Target, a DUF7674 family protein from Campylobacter concisus: MENFANVTVYIFNELSEQDKLEIFDLVEKNIKNDNYVGTAFLTGFIETIQNVSSKEQYKKIEKYFGKETLLIANELIEFLGI

Starting antibody Fv, numbered sequentially along each chain: VH: DVQLQESGPSLVKPSQTLSLTCSVTGDSLTSDLLSWIRKFPGNRLEYMGYVSRYDRTRYNPSLKSRISITRDTSKNQYYLDLNSVTTEDTATYYCANGGMAYWGQGTLVTVSA VL: DIVLTQSPATLSVTPGNSVSLSCRASQSVGIYLHWYQQKSHESPRLLIKAISQSMSGIPSRFSGSGSGTDFTLSINSVETEDFGMYFCQQTGGFRVTFGGGTKLEIK

All structures and binding effects here are model predictions, and experiments might show otherwise.

## Candidate 1

Heavy-chain S31N made predicted binding much weaker. Ser31, in CDR-H1, had hydrogen-bonded to target Glu78. Asparagine can also donate hydrogen bonds, but its longer side chain may not have suited the spacing. The variant could not be placed reliably, so the cause remained uncertain.

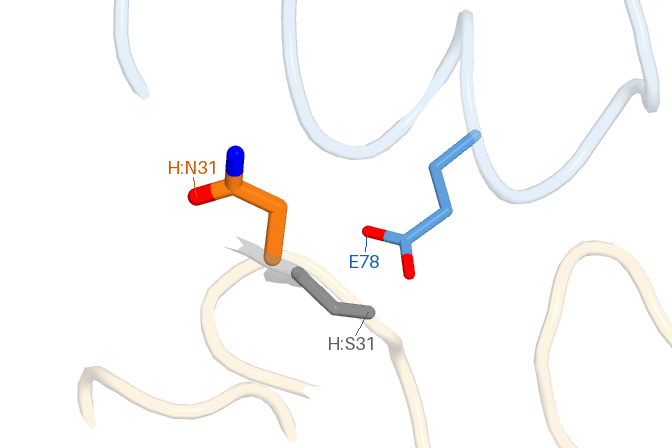
Heavy-chain S31N beside target Glu78, with the old side chain gray, the new one orange and target residues blue. Only one of the repeated predictions is pictured each time, with dashes for its possible hydrogen bonds; the text counts only contacts that most of the models share.

## Candidate 2

Predicted binding was weaker with heavy-chain R56T + light-chain T91S. Heavy-chain Arg56 (CDR-H2) had formed a salt bridge with target Glu75 and lain against Ile72. Light-chain Thr91 (CDR-L3) had packed against target Leu80 and hydrogen-bonded to its backbone. The mutations removed a charge and a methyl group, respectively, but no dependable pose emerged and neither could be singled out.

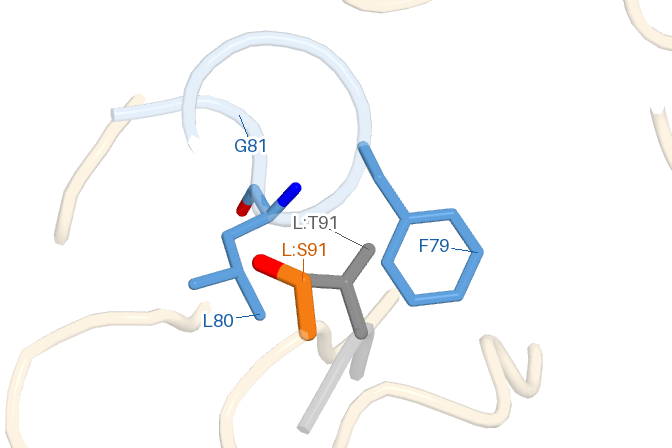
Light-chain T91S, overlaid on the earlier pose, near target Phe79, Leu80 and Gly81.

## Candidate 3

Heavy-chain R58I + light-chain V96F sharply reduced predicted binding. Both original residues, in CDR-H2 and CDR-L3 respectively, had touched target Phe79. A branched isoleucine and a bulky phenylalanine may have distorted the space around that ring, though the variant's placement was too uncertain to tell.

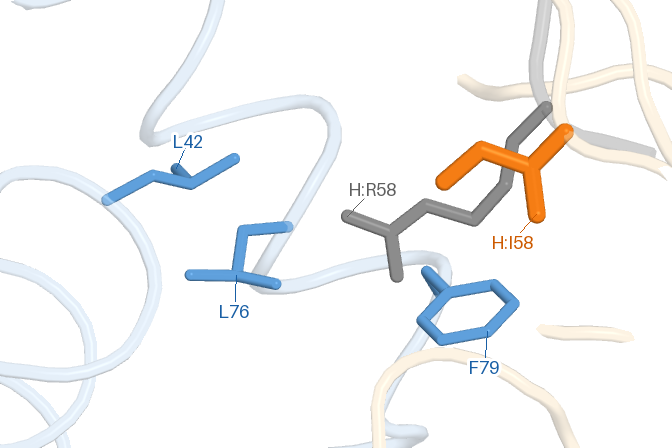
Heavy-chain R58I, overlaid on the earlier pose, near target Leu42, Leu76 and Phe79.

## Candidate 4

With heavy-chain R56Y alone, predicted binding was far weaker. Tyrosine could in principle cover target Ile72, but could not replace the salt bridge to Glu75. Although no reliable pose was found, the result suggested that arginine's charge or flexible reach mattered here.

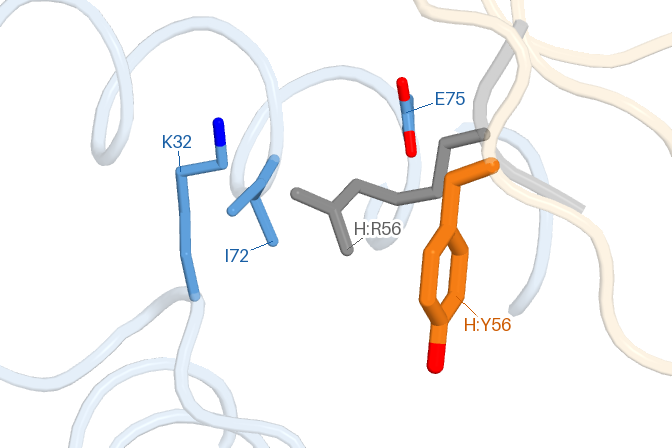
Heavy-chain R56Y, overlaid on the earlier pose, near target Lys32, Ile72 and Glu75.

## Candidate 5

Heavy-chain G99A left predicted binding essentially unchanged. This CDR-H3 position kept its backbone hydrogen bond to target Glu78, and the new methyl group rested against that residue. There was apparently room for a small side chain, but with no clear gain, glycine stayed.

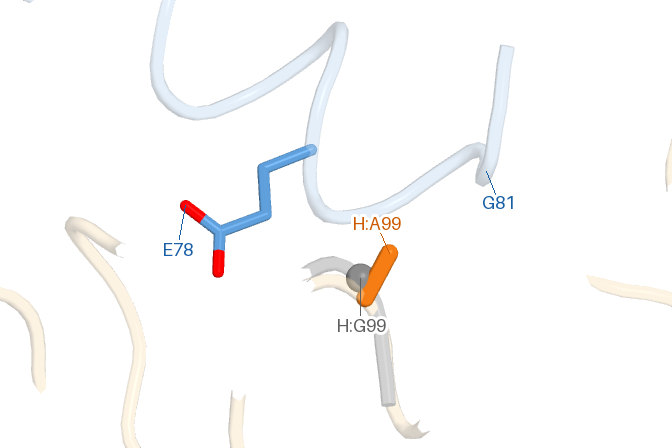
Heavy-chain G99A beside target Glu78 and Gly81.

## Candidate 6

Predicted binding was also about the same with heavy-chain G98D, which was not kept. Like glycine, Asp98 in CDR-H3 hydrogen-bonded to target Glu78 through its backbone. That bond needs no particular side chain, which may explain why even an acid was tolerated.

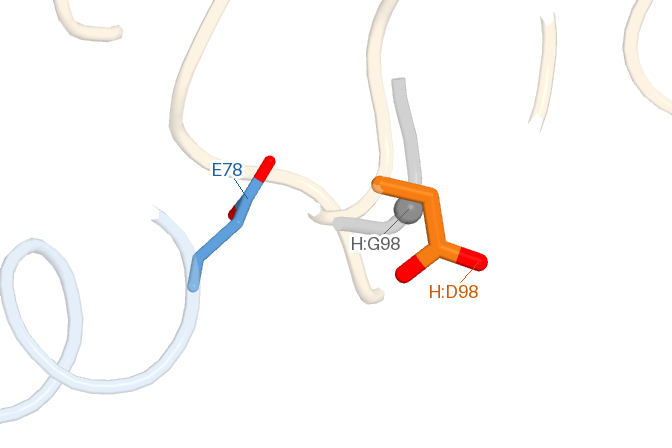
Heavy-chain G98D beside target Glu78.

## Candidate 7

Heavy-chain Y50L weakened predicted binding. Tyr50, in CDR-H2, had packed against target Phe79. Leucine is hydrophobic but lacks the broad, flat face of an aromatic ring and may have fitted less well, an inference left open by the uncertain pose.

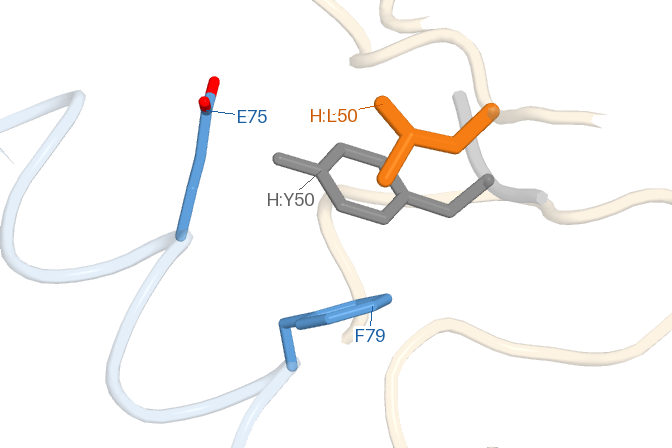
Heavy-chain Y50L near target Glu75 and Phe79.

## Candidate 8

Light-chain G92E improved predicted binding, and this candidate replaced the starting design as the incumbent. Gly92, in CDR-L3, had only grazed target Leu80. The glutamate sat close to target Glu47, a like-charge pairing that did not explain the gain.

Contacts shifted elsewhere, however. Heavy-chain Tyr50 gained a hydrogen bond to target Glu75, while light-chain Tyr32 and Thr91 met target Glu47 and Phe79, respectively. Heavy-chain Arg56 left target Ile72, and Arg58 left Phe79. Replacing a flexible glycine may have reseated the loop.

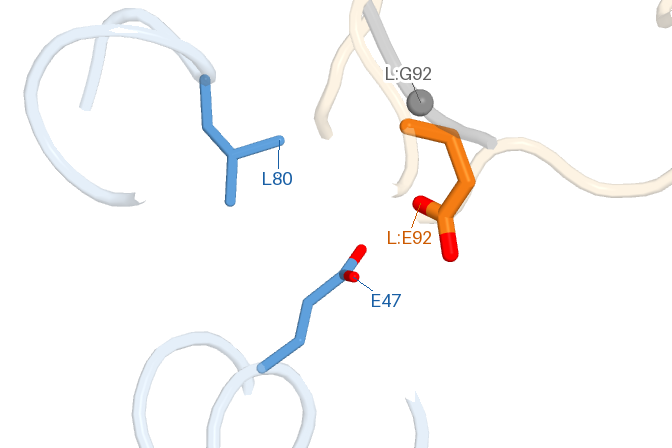
Light-chain G92E near target Glu47 and Leu80.

## Candidate 9

Predicted binding was stronger again with light-chain T91V, which was carried forward. In the incumbent, Thr91 had packed against target Phe79, without its original hydrogen bond to Leu80. Valine, similar in shape but with a methyl in place of the hydroxyl, contacted both residues and probably suited this hydrophobic patch better. Heavy-chain Arg56 also reached target Leu71, and light-chain Glu92 was no longer close to target Glu47.

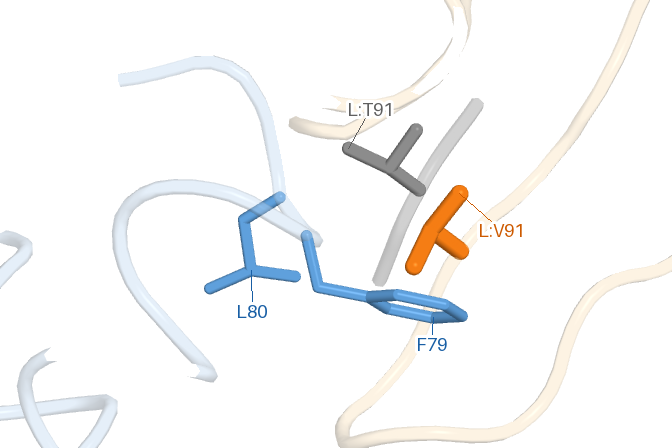
Light-chain T91V beside target Phe79 and Leu80.

## Candidate 10

Heavy-chain D32L + G99S strengthened predicted binding and gave the next incumbent. Asp32, in CDR-H1, had made a backbone hydrogen bond to target Glu78 while holding a negative charge near it. Leucine hardly contacted Glu78, giving up the bond but removing the repulsion. Gly99 had by then only brushed target Glu78 and Phe79, whereas Ser99 formed a backbone-to-backbone hydrogen bond with Glu78.

Heavy-chain Arg53 gained a salt bridge to target Glu78, and Ser52 packed against and hydrogen-bonded to target Glu75. The losses included the bond from heavy-chain Ser31 to target Glu78. Better charge matching was a plausible explanation, but neither mutation was tested alone.

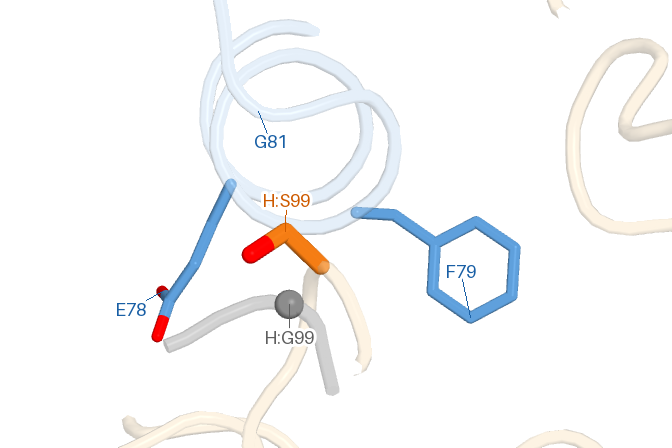
Heavy-chain G99S beside target Glu78, Phe79 and Gly81.

## Candidate 11

Heavy-chain R56Q + S99V greatly reduced predicted binding. Arg56 had been forming salt bridges with target Glu68 and Glu75, and neutral glutamine kept only the packing against Glu75. Val99 touched target Gly81 but lost the backbone bond to Glu78. A new salt bridge from heavy-chain Arg58 to target Glu75 did not compensate. Either mutation could have been responsible, though every candidate lacking Arg56 had fared worse.

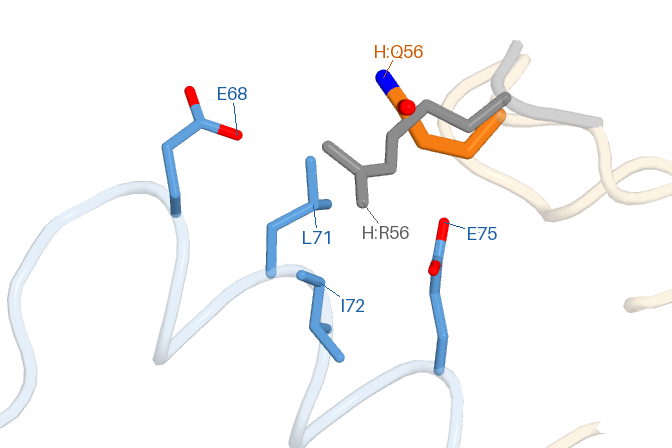
Heavy-chain R56Q near target Glu68, Leu71, Ile72 and Glu75.

## Candidate 12

Light-chain E92I made little difference to predicted binding, so Glu92 remained. The glutamate had made only marginal contact with target Glu47, and isoleucine leaned on target Thr43 instead. That such different side chains performed alike suggested the earlier gain came from replacing glycine more than from adding charge.

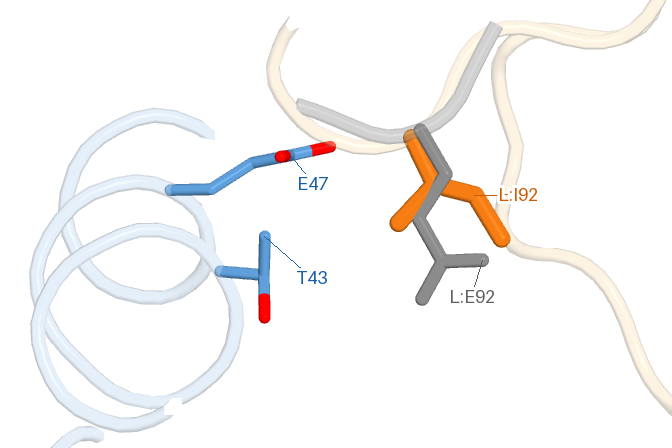
Light-chain E92I near target Thr43 and Glu47.

## Candidate 13

Predicted binding was much weaker with heavy-chain L33H. Leu33, in CDR-H1, had packed against target Glu75, Glu78 and Phe79, with a backbone hydrogen bond to Glu78. Histidine still touched both glutamates and hydrogen-bonded to Glu78, but lost Phe79. Heavy-chain Tyr54 also lost target Asn74. The polar ring seemed a poor substitute for leucine's hydrophobic fit.

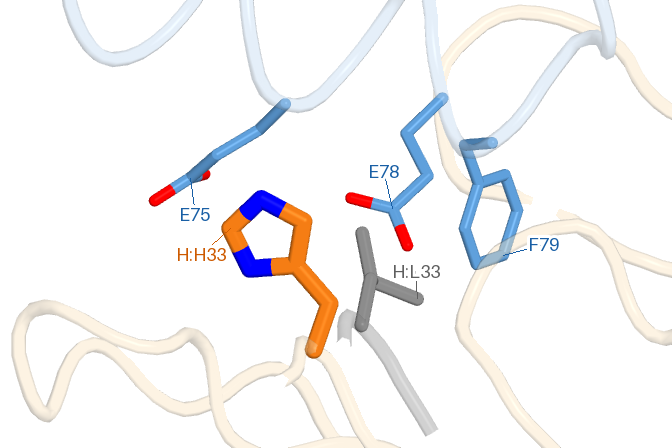
Heavy-chain L33H beside target Glu75, Glu78 and Phe79.

## Candidate 14

Heavy-chain L33R likewise reduced predicted binding substantially. Arginine contacted target Glu78 and Phe79 and hydrogen-bonded to their backbones, but left Glu75 and formed no salt bridge. Heavy-chain Ser52 lost its bond to target Glu75, and Tyr54 lost target Leu71 and Asn74, although Arg58 paired with Glu75. As with histidine, a larger, polar residue appeared to unsettle the surrounding packing.

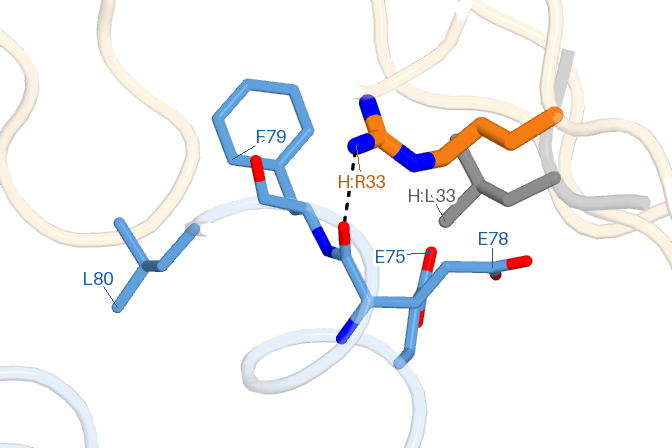
Heavy-chain L33R beside target Glu75, Glu78, Phe79 and Leu80.

## Candidate 15

With light-chain R95I, predicted binding was effectively unchanged, and the incumbent stood. Arg95, in CDR-L3, had scarcely reached target Thr39, and isoleucine made no consistent contact, so this position probably contributed little.

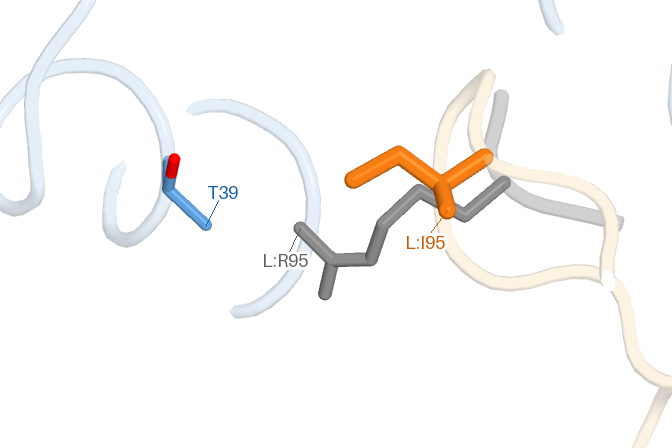
Light-chain R95I near target Thr39.

## Final design

Candidate 10 was the best overall, carrying heavy-chain D32L + G99S and light-chain T91V + G92E. Its predicted binding was much stronger than the starting design's, with moderate confidence in the modelled interface.

Final sequence: VH: DVQLQESGPSLVKPSQTLSLTCSVTGDSLTSLLLSWIRKFPGNRLEYMGYVSRYDRTRYNPSLKSRISITRDTSKNQYYLDLNSVTTEDTATYYCANGSMAYWGQGTLVTVSA VL: DIVLTQSPATLSVTPGNSVSLSCRASQSVGIYLHWYQQKSHESPRLLIKAISQSMSGIPSRFSGSGSGTDFTLSINSVETEDFGMYFCQQVEGFRVTFGGGTKLEIK

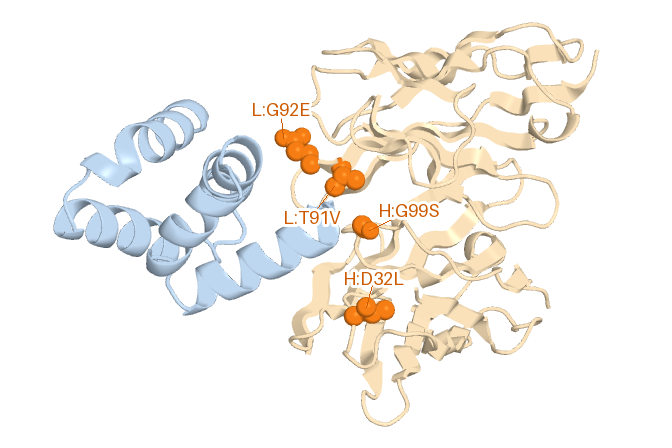
The final complex, with the target pale blue, the binder pale orange and side chains that differ from the start as orange spheres.

## What the predictions favored

The predictions favored hydrophobic cover for target Phe79 and Leu80. Heavy-chain Leu33, Tyr47, Tyr50 and Met100 and light-chain Val91, Phe94 and Val96 surrounded Phe79, while light-chain Val91 and Tyr32 covered Leu80. Light-chain Phe94 also reached target Leu42, Ile72 and Leu76. Among the residues tried, leucine at heavy-chain 33, tyrosine at heavy-chain 50 and valine at light-chain 91 did best.

The target's neighboring acids were matched by arginines and hydrogen-bonding groups: heavy-chain Arg56 for Glu68 and Glu75, Ser52 for Glu75, and Arg53 and the Leu33 and Ser99 backbones for Glu78. Small residues suited heavy-chain 99, and either glutamate or isoleucine served at light-chain 92. Heavy-chain 98 and light-chain 95 tolerated the changes tried.

The predictions argued against removing heavy-chain Arg56, placing large polar residues at heavy-chain 33, introducing heavy-chain S31N, or combining heavy-chain R58I + light-chain V96F. New hydrogen bonds or salt bridges did not rescue candidates that had lost established contacts around target Glu75, Glu78 and Phe79.